Student: The target is large ribosomal subunit protein bL21: MFAIVEIAGLQYKVEQDQKLFVNRLSGEAGDKISFDKVLLTVNGTTTVGAPAVSGVSVQAEILDHLKADKVIVFKKKRRKGYKVKNGHRQSLTQIKITGFSGL

The starting binder is: SKRAIHEMELRENQETLAILLRMRARLRRELAAATSNAREIRRIIRFVNRMIRQFRRTIAQLQRILAQ

Predicted complex (target, then binder):
């Protein structure tokens, strides 16, 4: 059994207890979230959305946010020409699929 | 690493595309045999085609990222 769900503008095949990386989500690790844009479910039979499957949602928990690779930017001042940017740029969030509601 | 994550994402998207292509082939066979539900089967095929295009677009983007 699986579903195809749209999360943060991209589509993912998801299954129970699956961990996956998605585009950055709001929230903190441990937060429980749900996704309503369920495009397709396959559970013995296939149900497709128009545009979403009514009454179905995907439950998930945020596990962590992946920190962006460090960008080494030299310190920039008028005299020194350096700019230091040790930015926490998160582009991905890891989630765990905890359940499906309405199946 | 981000590269390993994107490689995993590429594989997952390719697998999902393969599932959708098989589903479409099955639906096309059902359409050819349909007596009374052809309109609904065509609607489902159009929706599956839209998903195929979306996954192909994502696969192309991931391939570009990984080629860098």
């Amino acid at each position: 059994m699986f579903a195809i769900v749209e999360i943060a503008g991209l589509q993912y095949k998801v299954e129970q207890d699956q961990k996956l990386f998605v585009n950055r989500l709001s929230g903190e690790a441990g937060d429980k979230i749900s996704f309503d844009k369920v495009l397709l479910t396959v559970n013995g039979t296939t149900t497709v959305g128009a545009p979403a499957v009514s009454g179905v949602s995907v439950q998930a928990e945020i596990l962590d946010h992946l920190k962006a690779d460090k960008v080494i930017v030299f310190k920039k001042k008028r005299r020194k020409g350096y700019k230091v940017k040790n930015g926490h740029r998160q582009s991905l969030t890891q989630i765990k699929i905890t359940g499906f509601s309405g199946l | 690493s981000k590269r390993a994550i994107h490689e995993m994402e590429l594989r997952e998207n390719q697998e999902t595309l393969a599932i959708l292509l098989r589903m479409r082939a099955r639906l096309r066979r059902e359409l050819a045999a349909a007596t009374s539900n052809a309109r609904e089967i065509r609607r489902i095929i159009r929706f599956v085609n839209r998903m195929i295009r979306q996954f192909r677009r994502t696969i192309a983007q991931l391939q570009r990222i990984l080629a860098q």

Tutor: All structures and effects here come from computation, not from experiment.

Student: Predict the direction in which F47Y shifts affinity for the target.

Tutor: Downward; affinity likely drops. Phe47, on the binder's second helix, rests against target Leu39, Val48 and Gly49. Tyrosine adds a hydroxyl that may suit this nonpolar patch poorly, though the variant has no reliable pose to confirm it. The start remains the best design so far.

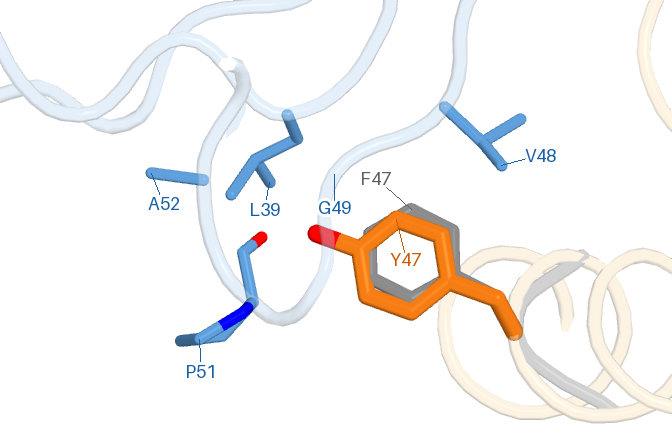
F47Y is laid onto the earlier pose, with the old side chain gray, the new one orange, and target residues including Leu39, Val48 and Gly49 blue. Throughout, dashed lines are the polar contacts of just the one model drawn; only those that persist from model to model count as bonds in the text.

Student: Does M23W/M51W push the binder's affinity up or down?

Tutor: Far down, by prediction. Binder Met23 on the first helix meets target Thr46, while binder Met51 on the second meets target Ile4 and Leu40. With two tryptophans, no dependable binding mode emerges. Rigid rings may not fit where flexible methionines do, but neither edit can be blamed alone.

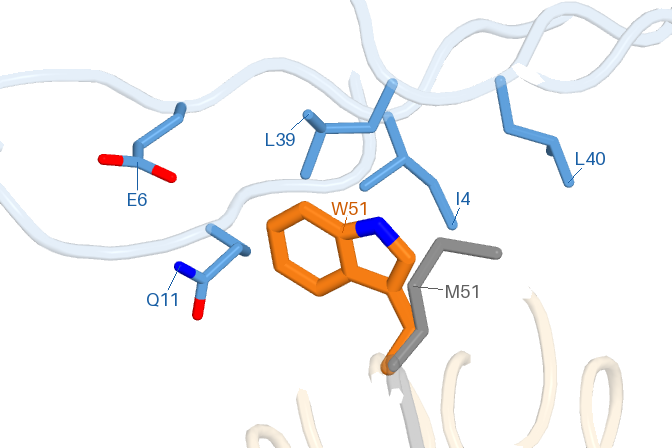
M51W is overlaid on the earlier pose near target Ile4, Leu39 and Leu40.

Student: Were the binder to carry I5L, how would it fare?

Tutor: Likely far worse. Ile5, on the binder's first helix, lies against target Phe21 and Leu92, and the leucine design cannot be placed with confidence. Both side chains are hydrophobic and equal in size, so the position of the branch probably matters.

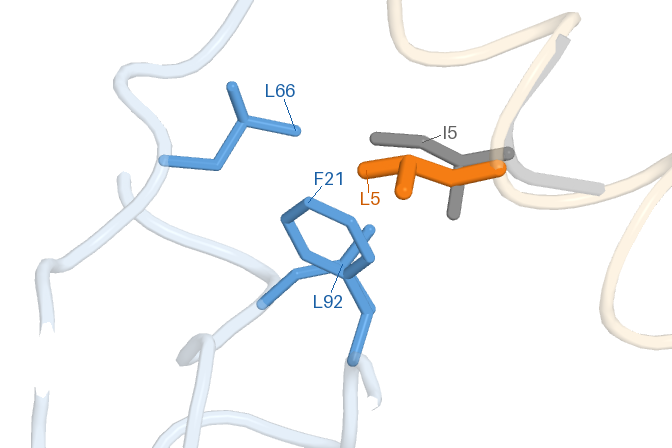
I5L is overlaid on the earlier pose beside target Phe21, Leu66 and Leu92.

Student: Which direction does binding move with E15M/R43A?

Tutor: Sharply downward, in the prediction. Binder Glu15 has no lasting target contact, and binder Arg43 only grazes target Val48, Gly49 and Ala50. The variant's pose is uncertain, and such light contacts don't explain so large a loss.

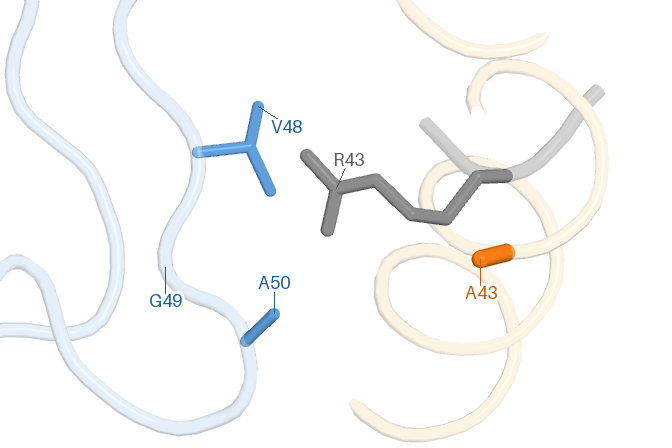
R43A is shown with target Val48, Gly49 and Ala50.

Student: Can the Q54N design out-bind the best so far?

Tutor: Yes, by a wide predicted margin, so Q54N is carried forward. Binder position 54, on the second helix, sits against target Gln11 before and after. Asparagine keeps the amide on a shorter chain, which may fit more neatly, but the contacts alone don't account for the gain.

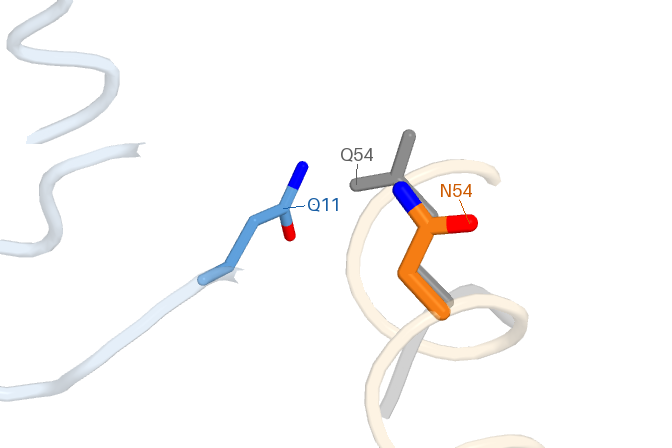
Q54N is shown with target Gln11.

Student: Which way should I19D shift affinity?

Tutor: Downward; it likely drops a long way. Binder Ile19 lies against target Phe2 and Lys13, whereas aspartate gives no trustworthy pose. Pairing with the lysine might seem attractive, but losing hydrophobic contact and putting a charge beside phenylalanine probably costs more.

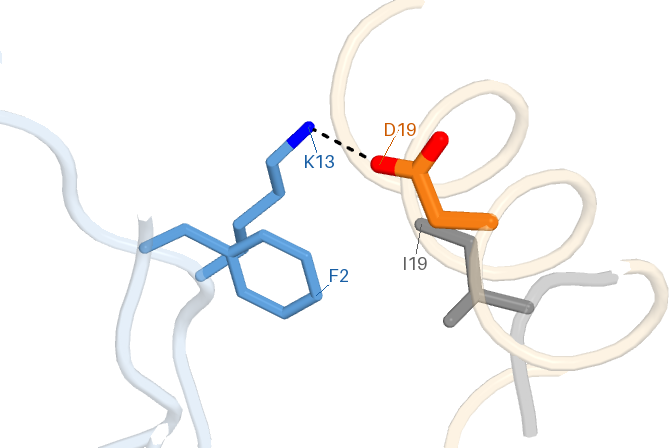
I19D is shown with target Phe2 and Lys13.

Student: In your opinion, does F47G push affinity up or down?

Tutor: Strongly up, by prediction, and F47G is kept. Binder Phe47 covers target Leu39, Val48, Gly49 and Pro51, while glycine only brushes that valine. Binder Arg43 now settles against target Ala50. Glycine usually destabilizes a helix, so perhaps removing the ring lets the binder seat better, outweighing that cost.

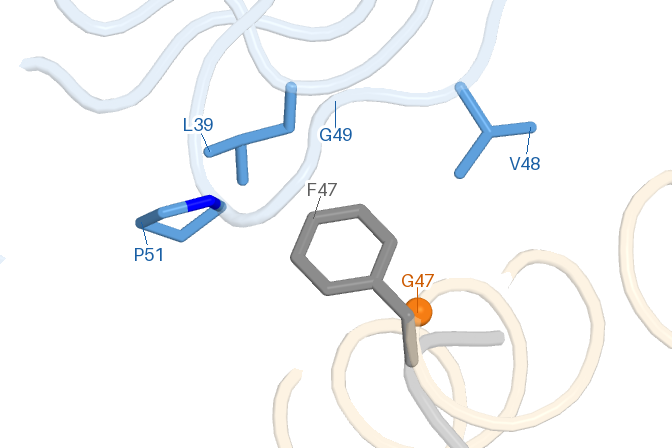
F47G is shown with target Leu39, Val48, Gly49 and Pro51.

Student: How would a binder carrying M8F fare against the best design so far?

Tutor: Likely on par, so Met8 stays. This binder methionine skims target Phe21, and phenylalanine finds no steady partner. Elsewhere, binder His6 gains a hydrogen bond to target Gln90, while binder Arg43 leaves target Ala50. A nearby aromatic ring doesn't guarantee stacking.

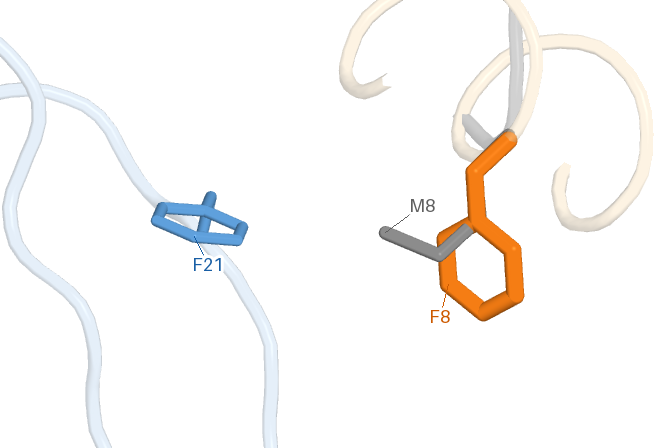
M8F is shown with target Phe21.

Student: Which way does binding move with T16Q?

Tutor: Steeply downward, as modelled. Binder Thr16 nestles against target Ile4 and Lys13, and glutamine leaves the pose unresolved. The spot seems to suit a short, branched side chain better than a long polar one.

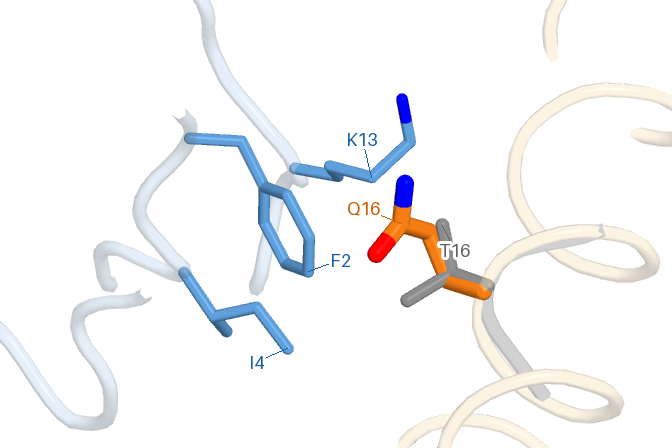
T16Q is overlaid on the earlier pose near target Phe2, Ile4 and Lys13.

Student: Can K2M/T58Q out-bind the best design so far?

Tutor: Yes, it is predicted to, and both edits are kept. Binder position 2 trades a salt bridge with target Asp69 for methionine packing against target Ala68, Gln90 and Leu92. Binder Thr58 hardly reaches target Leu10, but the longer glutamine lies against target Leu10 and Gln11 and hydrogen-bonds to the latter's backbone. Binder Arg43 loses its packing against target Ala50. Either edit, or both, could supply the gain.

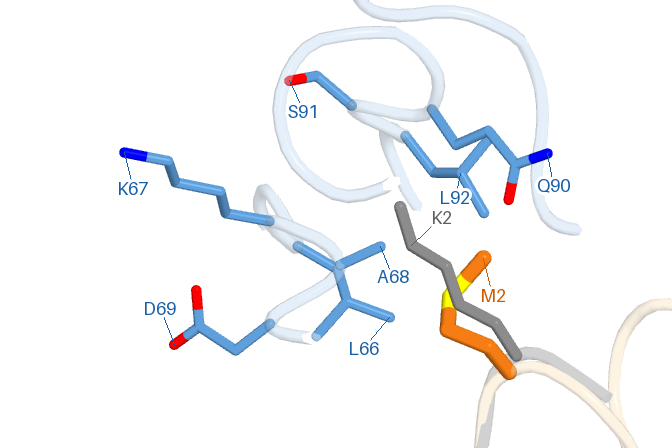
K2M is shown with target Ala68, Asp69, Gln90 and Leu92.

Student: Predict how G47K/N54M shifts affinity.

Tutor: Downward; affinity likely drops. Binder Lys47 reaches target Val48 and Ala50, where glycine made scant contact, and binder Met54 meets target Gln11 as asparagine did. Renewed bulk at 47 or the lost amide at 54 may be responsible; this design can't separate them.

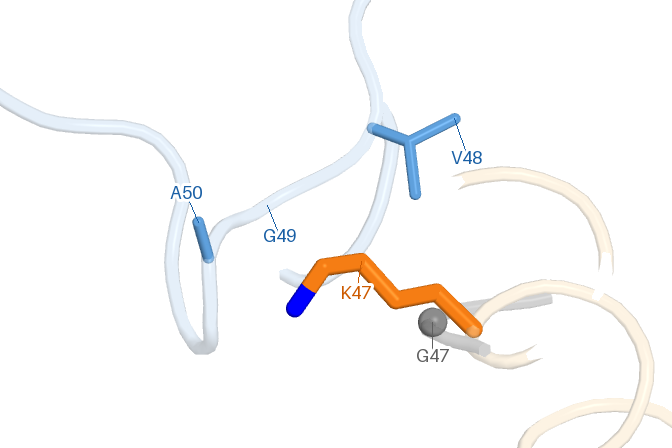
G47K is shown with target Val48, Gly49 and Ala50.

Student: Would you say E12Q pushes affinity up or down?

Tutor: Neither, by prediction, so it isn't kept. Binder position 12 only grazes target Gln18 as either acid or amide, suggesting that its charge matters little.

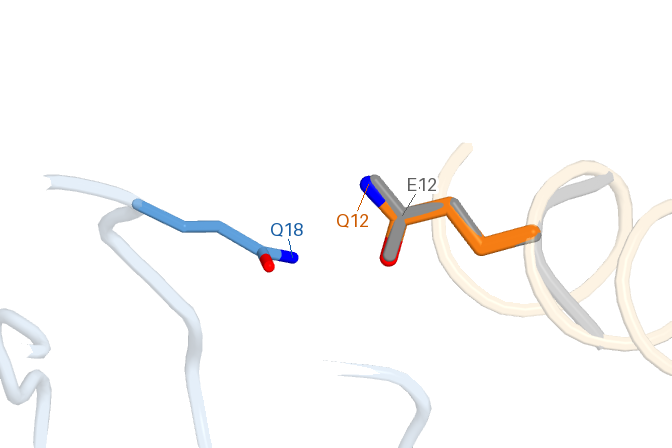
E12Q is shown with target Gln18.

Student: Were the binder to carry H6Y/V48L, how would it compare?

Tutor: Likely about level, and neither edit is kept. Binder His6 brushes target Gln90, and tyrosine adds only a faint touch on target His88. The binder's own Val48 loses its slight contact with target Val48 on becoming leucine. Binder Ile19 gains packing against target Phe2, and binder Arg50 hydrogen-bonds to the backbone of target Gly49, but binder Met2 leaves target Ala68. These shifts may offset each other.

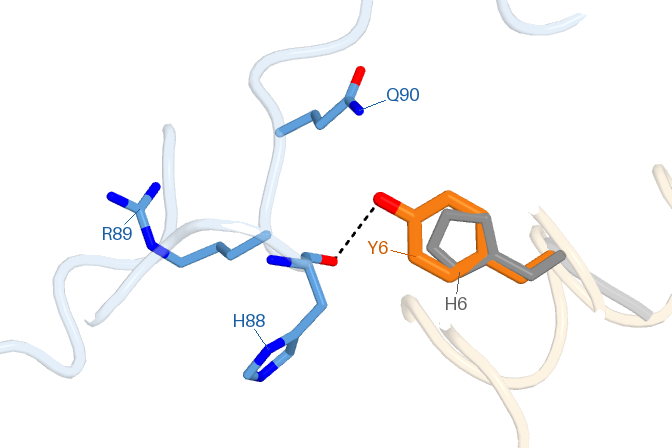
H6Y is shown with target His88, Arg89 and Gln90.

Student: Where does binding move with M51I?

Tutor: Nowhere; predicted binding stays flat, and Met51 remains. This binder methionine contacts target Ile4, Leu39 and Leu40. Isoleucine keeps the leucines, and its backbone hydrogen-bonds to target Gln11. Binder Met8, Ile19 and Arg50 pick up target Phe21, Phe2 and Gly49 respectively, while binder Leu20 loses target Ile4. The patch seems to accept another aliphatic shape.

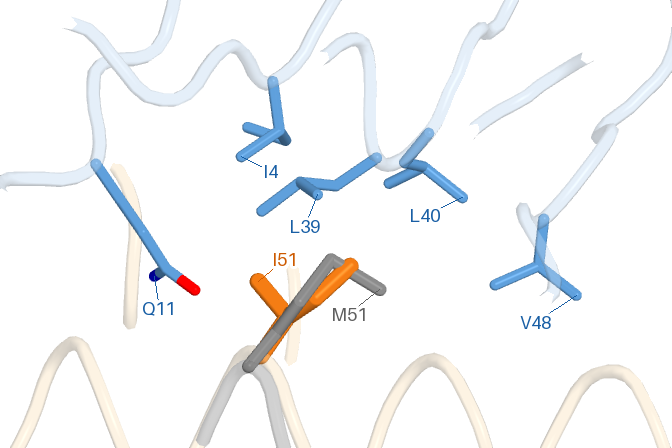
M51I is shown with target Ile4, Gln11, Leu39 and Leu40.

Student: Can I65N out-bind the best design so far?

Tutor: No, the prediction is a tie, so Ile65 stays. This binder residue scarcely reaches target Gln90, and asparagine makes no persistent contact. There is probably little to lose at this edge.

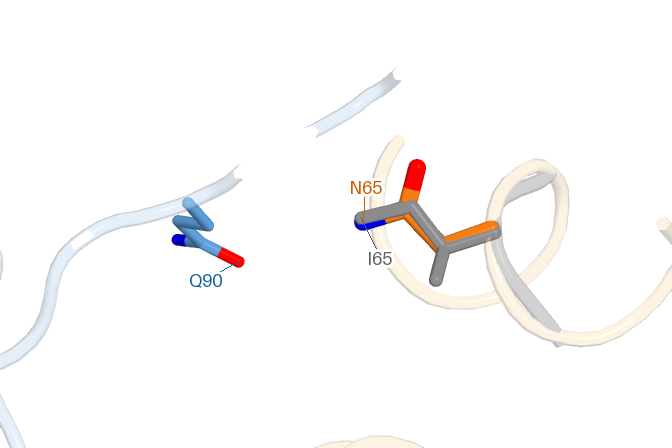
I65N is shown with target Gln90.

Student: In which direction do you expect Q58M to shift affinity?

Tutor: Downward; it likely falls. Methionine at binder position 58 still meets target Leu10, but loses both the packing and the backbone hydrogen bond with target Gln11. Binder Met8 gains contact with target Phe21, apparently too little to compensate. This suggests that the glutamine's amide matters as well as its reach.

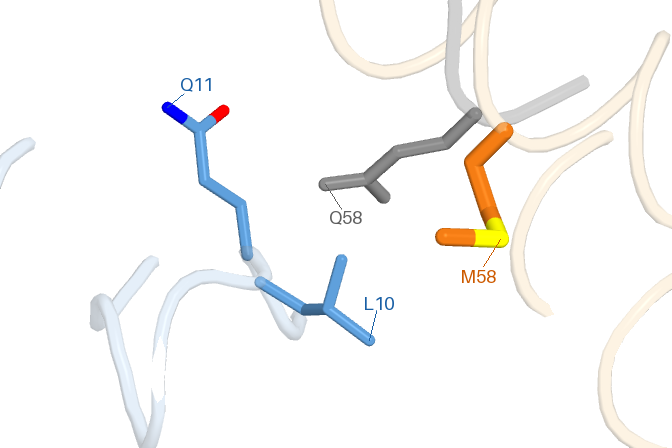
Q58M is shown with target Leu10 and Gln11.

Student: Does M51V push affinity up or down?

Tutor: Neither, it seems from the prediction, so Met51 stays. Valine at this binder position keeps target Ile4 but gives up target Leu39 and Leu40. Binder Ile19 gains target Phe2 and binder Arg50 bonds to the backbone of target Gly49, while binder Leu20 loses target Ile4. The new contacts may make up for the smaller side chain.

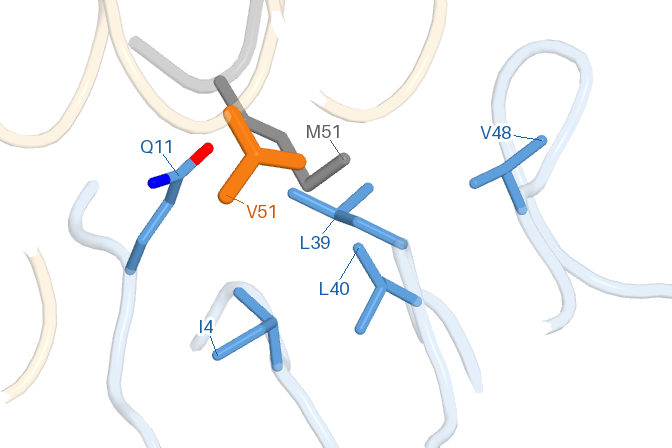
M51V is shown with target Ile4, Leu39 and Leu40.

Student: Which design comes out best overall?

Tutor: The one carrying K2M/F47G/Q54N/T58Q, predicted to bind far better than the start: SMRAIHEMELRENQETLAILLRMRARLRRELAAATSNAREIRRIIRGVNRMIRNFRRQIAQLQRILAQ

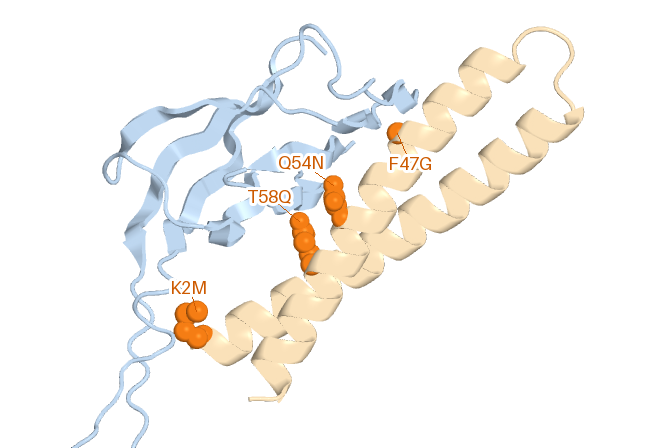
The final complex has the target in pale blue, the binder in pale orange, and the side chains that differ from the start as orange spheres.

Student: What does this target want from a binder?

Tutor: The predictions favor a largely hydrophobic face spanning both helices. Binder Thr16, Leu20, Met51 and Phe55 gather around target Ile4. Binder Ile19, Met23 and Ile44 extend that face over target Lys13, Leu40, Thr46 and Val48, while binder Met2 and Ile5 share target Leu92. Beside target Gln11 they favor amides on the binder: a short asparagine at 54, and a glutamine at 58 that reaches the target's backbone.

Elsewhere on the binder they favor isoleucine at 5 and 19, compact threonine at 16, glycine at 47, and methionine, isoleucine or valine at 51. They argue against leucine at 5, glutamine at 16, aspartate at 19, aromatic rings at 47 and methionine at 58, and against the pairs M23W/M51W, E15M/R43A and G47K/N54M. The edits tried at peripheral binder positions 6, 8, 12, 48 and 65 leave predicted binding about the same.